Scientist: The target is a nucleoside diphosphate kinase from Eumetazoa: MSKDERTFLMIKPDAVHRGLIADIIKRFEQKGFKLVAMKFVKASEELLKKHYEELAKKPFYNGLVKYMGSGPVVAMVWEGQGAVLTCRAILGETDPAKSKPGTVRGDFSIHIGRNICHGSDSVDTANREIKLWFKDEELVDWEPEMAKWIYE

The starting design is a 66-residue minibinder: GGEMELLDDLMYEYMNAVEAGDRARKSELFPQVAAFFPSEHMAVDYAAYYKSQLPEAKRRYRRRRQ

Structure prediction before any mutation:
């Protein structure tokens, strides 16, 4: 809705191993979204336990957390009008086989379990994930000089 | 219990469909797997984790079928 809307995006370990970081970031920049935060990290066990906390009572929980912490990710925050839904549209369908050419998953991914990037599914989820993965001081307050060419 | 065994069986069958390249079977099974999770994102992450556990998952599946 507003130009202040933010979403959380995460380049997953499969994309990192495949050398797709730059190609994925390019798609959001070219759309005209503003990069607000980005870090290359191997997520801590504590962070991942909070990320997956709704699964805490499942028998696979600790294994999932350990698996997801075994490789690095690129965590990102992007800002702009309609960022949450538009960035998901840029990623394509969860199943890459159903994703159209021109989307991240349609161009770079084949299987669901290797779908290379996560994007928040709602503004509420985005706000939760941003707050979980980033401290307030890691969010950068800046204005692109060319905003007038992106918005009317 | 039974819910987790159902998920385990569904996930194993899903992985077999992936290995066979059976797009129709994958599309049929994945929504059933996803129904066990609060979000589709978590189901995707679970599928990635499950693949790393396939040897043990195969043993569990065979035992349940004896």
């Amino acid at each position: 809705m507003s130009k202040d809307e933010r979403t959380f995006l995460m380049i997953k370990p499969d994309a990192v191993h495949r050398g797709l970081i730059a190609d994925i970031i390019k798609r959001f920049e070219q759309k005209g979204f503003k990069l607000v935060a980005m870090k290359f990290v191997k997520a801590s066990e504590e962070l991942l336990k909070k990320h997956y906390e709704e699964l805490a009572k499942k028998p696979f929980y600790n294994g999932l957390v350990k698996y997801m912490g075994s490789g690095p990710v690129v965590a990102m925050v992007w800002e702009g009008q309609g960022a949450v839904l538009t960035c998901r549209a840029i990623l394509g369908e969860t199943d890459p086989a159903k994703s159209k050419p021109g989307t991240v998953r349609g161009d770079f991914s084949i299987h669901i379990g290797r779908n290379i990037c996560h994007g928040s599914d709602s503004v509420d989820t985005a706000n939760r994930e941003i707050k979980l993965w980033f401290k307030d001081e890691e969010l950068v307050d800046w204005e692109p000089e060319m905003a007038k060419w992106i918005y009317e | 219990g039974g819910e987790m065994e159902l998920l385990d069986d569904l996930m194993y069958e899903y992985m077999n469909a992936v290995e066979a390249g059976d797009r129709a079977r994958k599309s049929e099974l994945f929504p059933q797997v996803a129904a066990f999770f609060p979000s589709e994102h978590m189901a995707v992450d679970y599928a990635a984790y499950y693949k790393s556990q396939l040897p043990e998952a195969k043993r569990r599946y065979r035992r349940r079928r004896q």

How does it sit?

Colleague: Mostly on its third helix, where D45 forms a salt bridge with target K12 and Y49 lies against target G63, L64 and Y67. The preceding loop covers target L55. All structures and binding changes here are computational predictions, not observations.

Scientist: Take the starting design as the template. Its P38 touches target E54 and L55, and E40 hydrogen-bonds to target T94. With P38K and E40D, does binding drop?

Colleague: Yes, it is predicted to drop. K38 keeps only the E54 contact, and the shorter D40 touches T94 without the hydrogen bond. Either loss could be responsible.

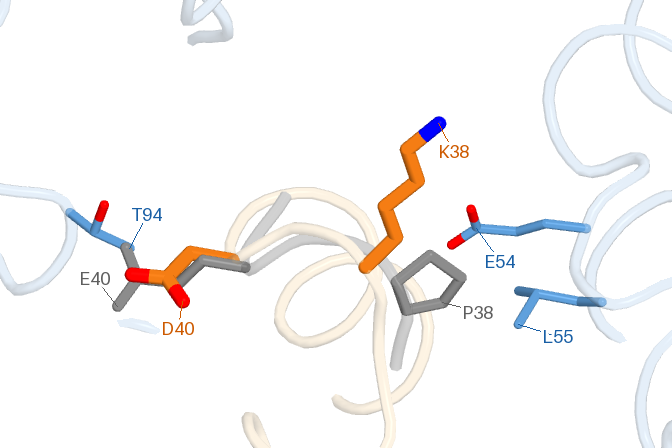
P38K and E40D near target E54, L55 and T94, with old side chains gray, new ones orange and target residues blue. Dashes in these pictures mark polar contacts in a single prediction; some don't hold up in repeat predictions, and the text doesn't count them.

Scientist: Binder A48 rests on target Y67 and bonds to it through its backbone. How does A48S compare with the template?

Colleague: It probably matches it. The hydroxyl adds hydrogen bonds to target Y67, R114 and the G113 backbone, which may only repay the cost of shedding water. The template keeps alanine.

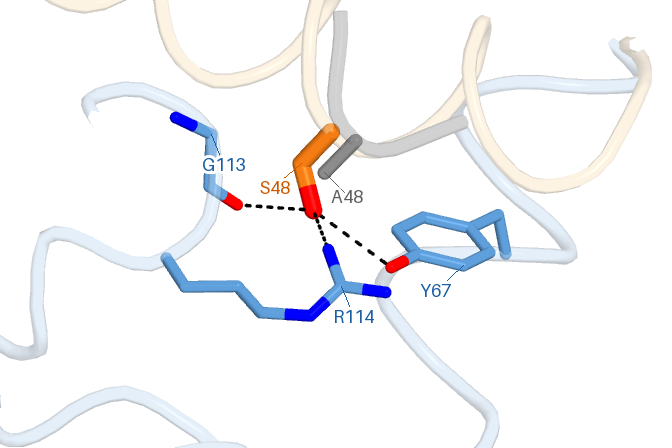
A48S with target Y67, G113 and R114.

Scientist: Binder M42 touches target Y52 and L55, while D45 engages target K12, Y52 and M68. What is expected of M42Q with D45P?

Colleague: Probably much weaker binding, with no reliable placement on the target. Proline removes the charge and likely distorts the helix, while glutamine makes a hydrophobic contact polar. Their effects can't be separated.

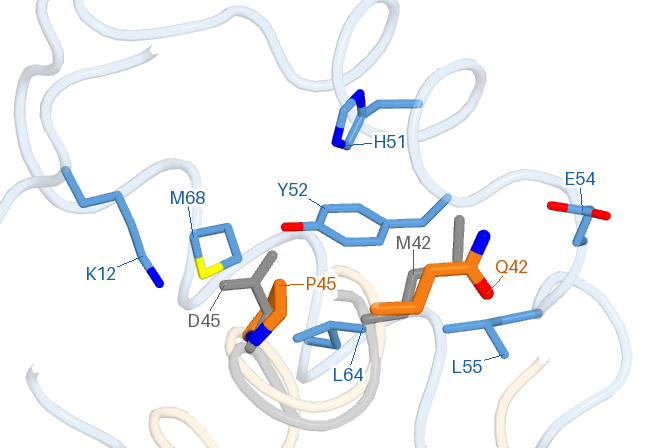
M42Q and D45P overlaid on the earlier pose, near target K12, Y52, L55 and M68.

Scientist: K26, in the binder's second helix, only grazes target H111. Does K26Q weaken binding?

Colleague: No, predicted binding climbs, and this mutant becomes the template. Q26 makes no lasting target contact, so contacts don't explain the gain, though removing a positive charge may help.

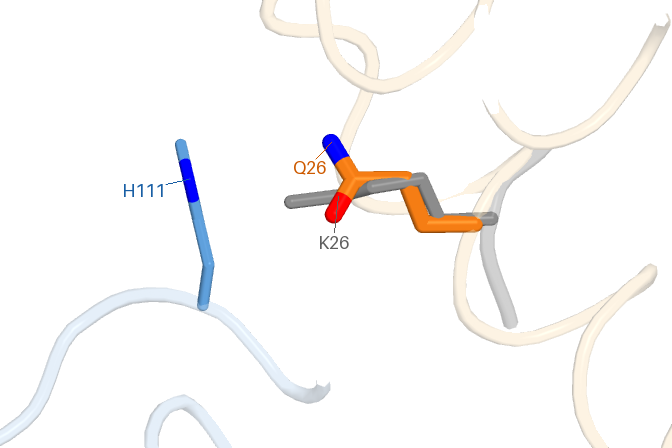
K26Q with target H111.

Scientist: The binder's loop residue F37 covers target L55 and F60, and A48 meets target Y67. How does F37L with A48P compare?

Colleague: It probably falls far below the template, and its pose is uncertain. Leucine may cover the hydrophobic patch less well, or proline may disrupt the third helix.

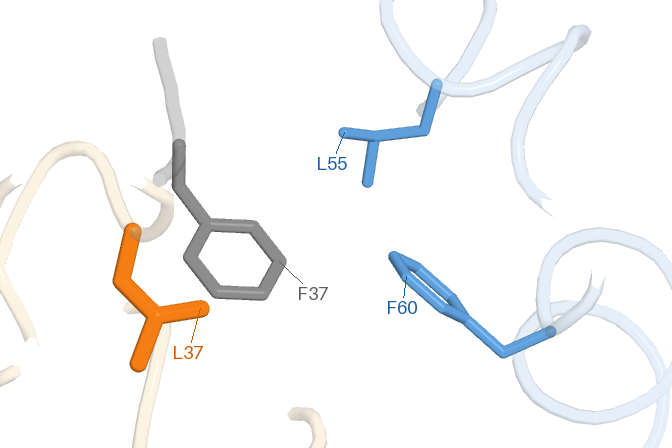
F37L overlaid on the earlier pose, with target L55 and F60.

Scientist: What about E40Y with Y49V? Binder E40 bonds to target T94, and Y49 lies along target G63, L64 and Y67.

Colleague: Binding is expected to fall sharply, with no dependable pose. Valine probably cannot fill the ring's space, although the bulky tyrosine at 40 could also contribute.

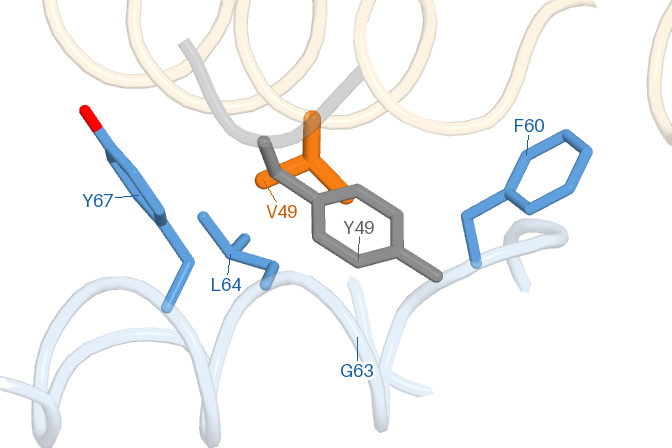
Y49V with target F60, G63, L64 and Y67.

Scientist: In the template, H41 hydrogen-bonds to target H51 and H118. Does binding drop with H41N?

Colleague: No, it rises in the prediction, and N41 joins the template. It gives up H51, keeps H118 and gains a hydrogen bond to the target's G119 backbone. The compact amide seems to suit this polar site better than a ring.

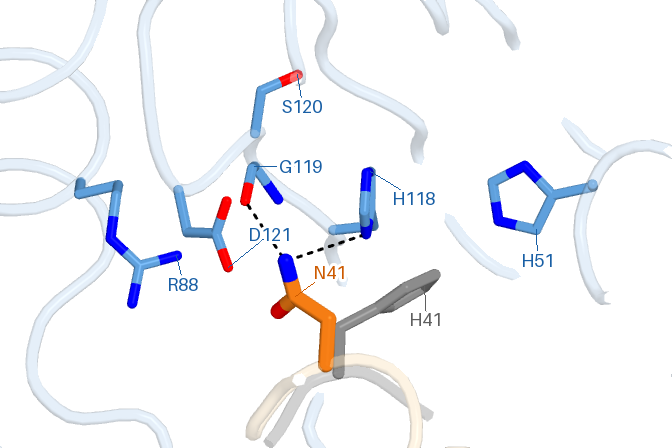
H41N with target H51, H118 and G119.

Scientist: Y14, on the binder's first helix, touches target I112, and F37 covers target L55 and F60. Evaluate Y14V with F37N.

Colleague: It probably does far worse than the template, with no convincing pose. Both mutations take an aromatic ring off a hydrophobic surface, so either could be the cause.

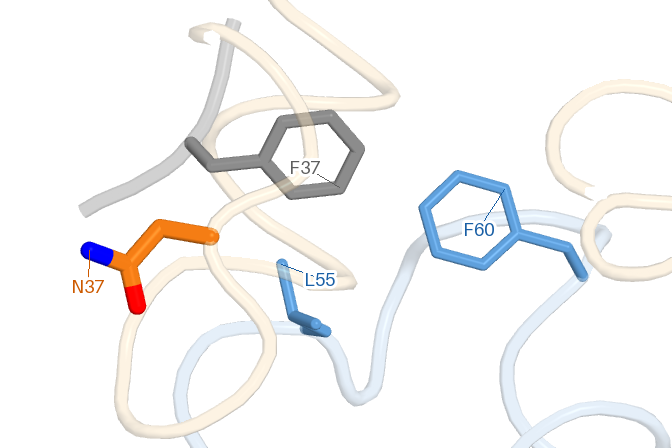
F37N overlaid on the earlier pose, with target L55 and F60.

Scientist: Binder N41 bonds to target H118 and G119, and Y49 contacts target G63, L64 and Y67. What should N41T with Y49D do?

Colleague: Probably weaken binding greatly, and the placement becomes unclear. Aspartate would put a charge against a largely nonpolar patch, and threonine may not reach asparagine's partners.

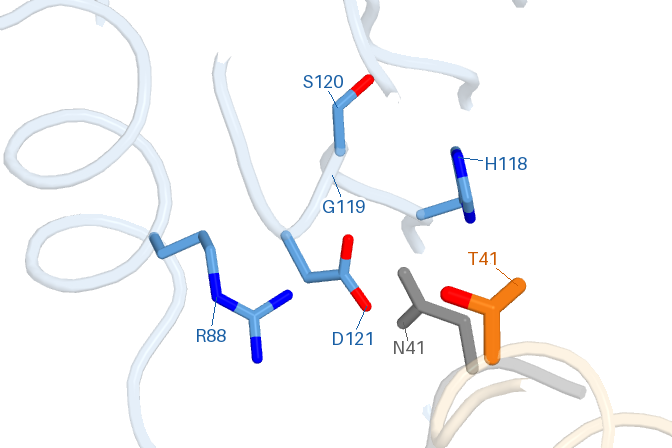
N41T overlaid on the earlier pose, near target H118 and G119.

Scientist: Binder K51 has no consistent target contact. Does K51R cost any binding?

Colleague: No, predicted binding holds steady. Arginine finds no regular partner either, and binder N41 loses its bond to target H118 without evident cost. Lysine stays.

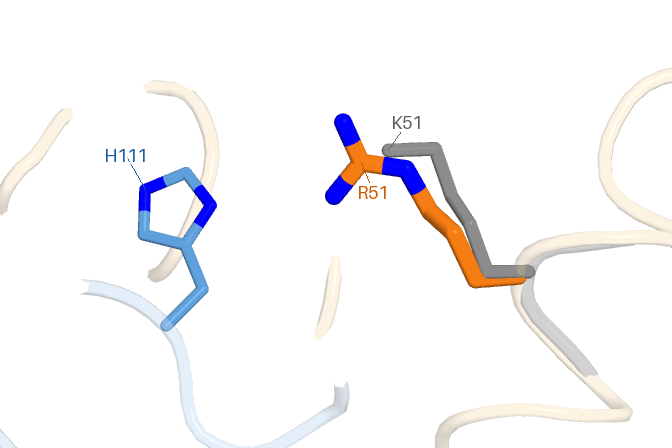
K51R with target H111.

Scientist: Binder S27 brushes target K98, and A48 touches target Y67 and G113. How does S27E with A48I compare?

Colleague: It probably equals the template. E27 still only brushes K98, while I48 also reaches target M68. That may be offset elsewhere, as binder M4, E40 and N41 lose contacts with target F60, T94 and H118, respectively. Neither mutation is kept.

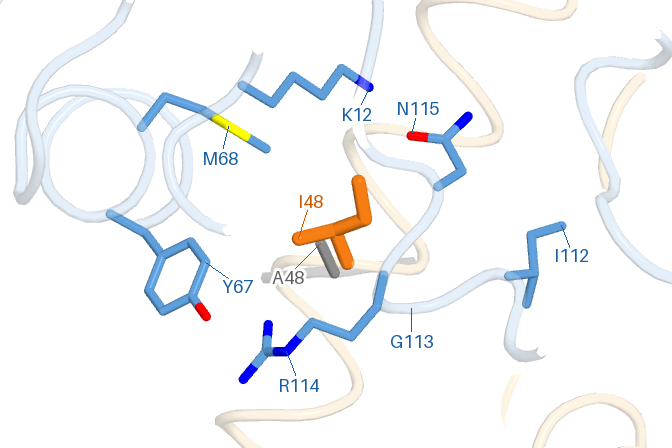
A48I with target Y67, M68 and G113.

Scientist: R65, in the binder's fourth helix, has no regular target partner. What is expected of R65K?

Colleague: Probably unchanged binding, which fits a conservative swap away from the interface. Binder R23 picks up target I110 and binder V18 leaves target H111. The template stands.

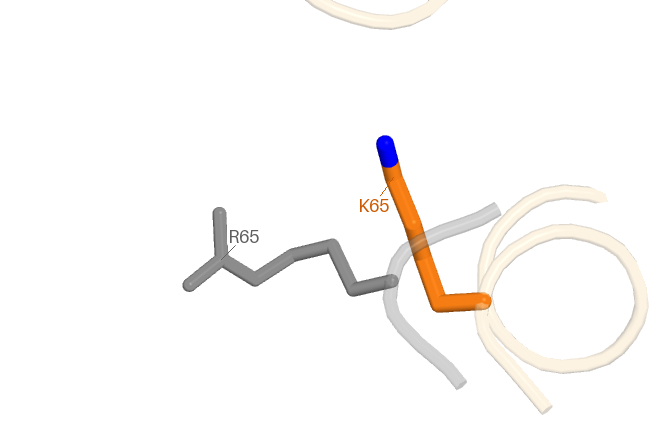
R65K, with no target residue close enough to draw.

Scientist: Binder F36 has no stable target contact, and A48 rests on target Y67 and G113. Does F36L with A48S reduce binding?

Colleague: No, computed binding improves, and both enter the template. S48 bonds to target Y67, R114 and the G113 backbone, L36 makes no stable contact, and binder V18 loses target H111. Since A48S alone was neutral on an earlier template, the gain could come from F36L or from the combination.

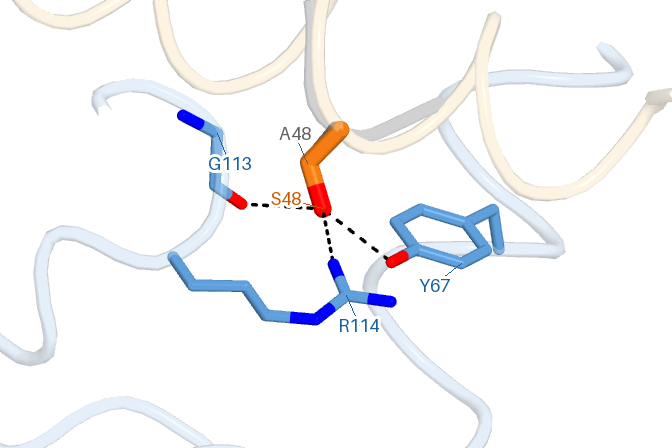
A48S with target Y67, G113 and R114.

Scientist: Neither V33 nor K51 of the binder keeps hold of the target. Evaluate V33I with K51R.

Colleague: It probably performs like the template, which stays. I33 remains out of steady contact, and R51 comes near the similarly charged target R114 with no clear penalty.

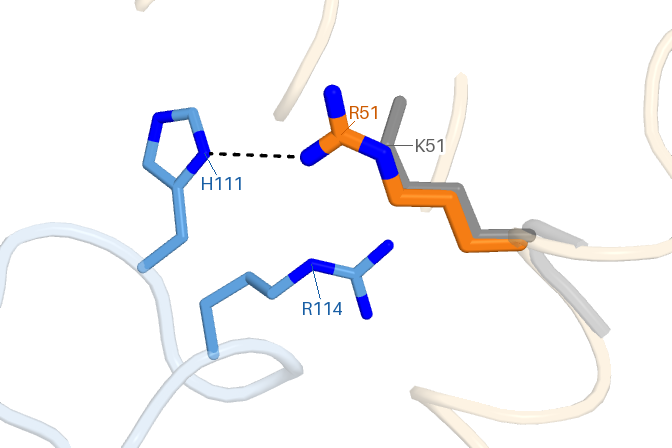
K51R with target H111 and R114.

Scientist: Binder E40 bonds to target T94, and S48 to target Y67, R114 and G113. What is the outlook for E40V with S48Q?

Colleague: Probably diminished binding. V40 touches T94 but cannot hydrogen-bond through its side chain. Q48 keeps the G113 backbone bond but loses those to Y67 and R114. The lost bonds are a plausible cause, at either position.

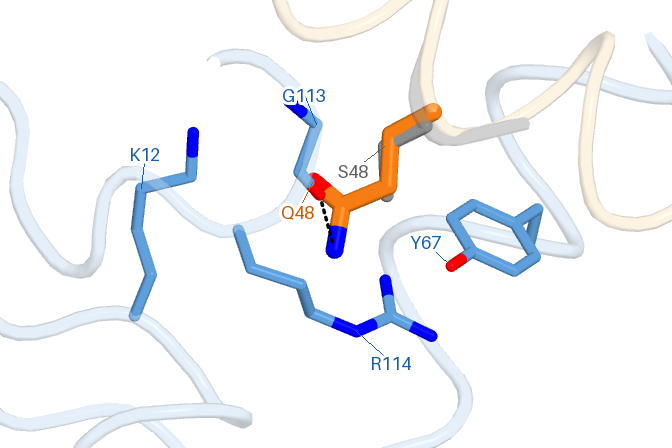
S48Q with target Y67, G113 and R114.

Scientist: Binder K51 still lacks a steady partner. Does binding drop with K51R alone on this template?

Colleague: No, it is predicted to stay level. R51 again approaches target R114, so any repulsion seems mild. Lysine is retained.

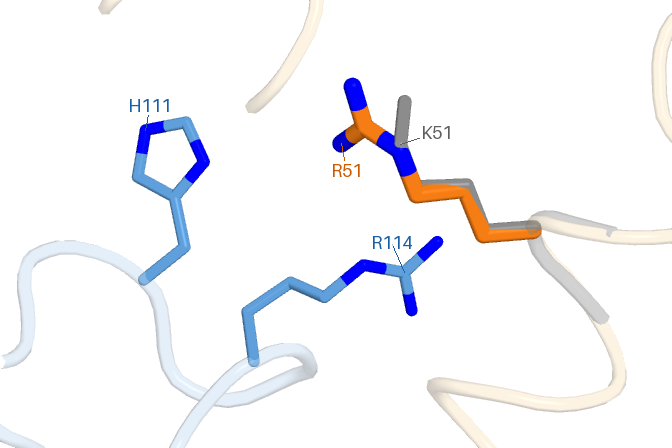
K51R beside target H111 and R114.

Scientist: D8, in the binder's first helix, makes no lasting target contact. How does D8E compare?

Colleague: It probably ties with the template and isn't adopted. E8 keeps the charge and gains no partner. Binder Y14 slips off target I112 and S48 stops packing against target G113, apparently at little cost.

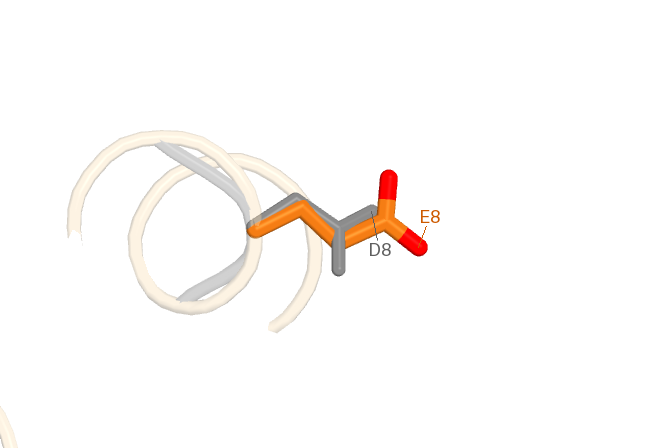
D8E, with no target residue near enough to show.

Scientist: Binder Q26 grazes target H111, and P38 touches target E54 and L55. What is expected of Q26L with P38Y?

Colleague: Probably a large loss of binding. L26 has no steady contact, Y38 keeps only E54, and binder N41 loses its bond to target H118. Both replacements for P38 give up L55, suggesting that proline fits or shapes this loop, but neither comes as a single mutation.

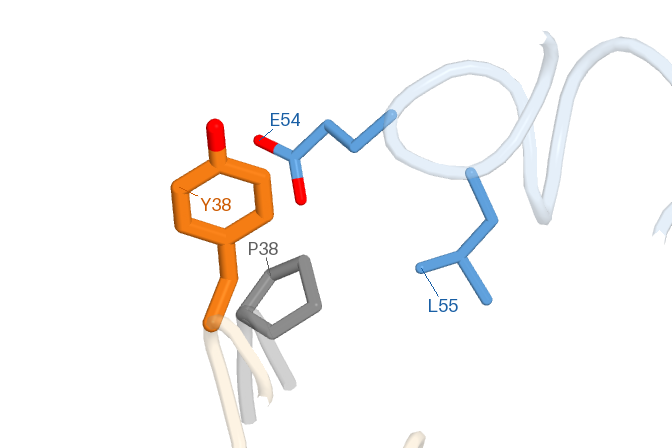
P38Y with target E54 and L55.

Scientist: Which design is best overall?

Colleague: The one carrying K26Q, F36L, H41N and A48S. It has a confidently modelled interface and is predicted to bind far better than the starting design.

Its sequence is: GGEMELLDDLMYEYMNAVEAGDRARQSELFPQVAALFPSENMAVDYASYYKSQLPEAKRRYRRRRQ

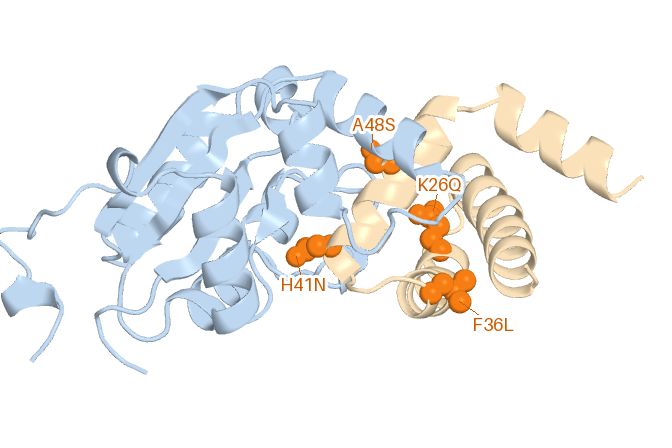
The final complex, with the target pale blue, the binder pale orange and side chains that differ from the start as orange spheres.

Scientist: So what does this target want from a binder?

Colleague: The predictions favor hydrophobic cover from binder F37, P38, M42, Y46 and Y49 over target L55, F60, L64 and Y67, with binder Y14, F30 and V44 against target I112. Among the polar contacts, they favor aspartate at binder 45 for target K12 and Y52, glutamate at 40 for target T94, and asparagine at 41 for target H118 and G119. Serine suits binder 48, alongside leucine at 36, though its extra bonds alone bring no predicted gain. Glutamine is preferred to lysine at 26, while conservative swaps at 8, 33, 51 and 65 matter little.

They disfavor proline within the third helix, smaller or polar replacements for F37 and Y49, and replacing P38 or E40. Those warnings all come from paired mutations, so each position's share remains uncertain.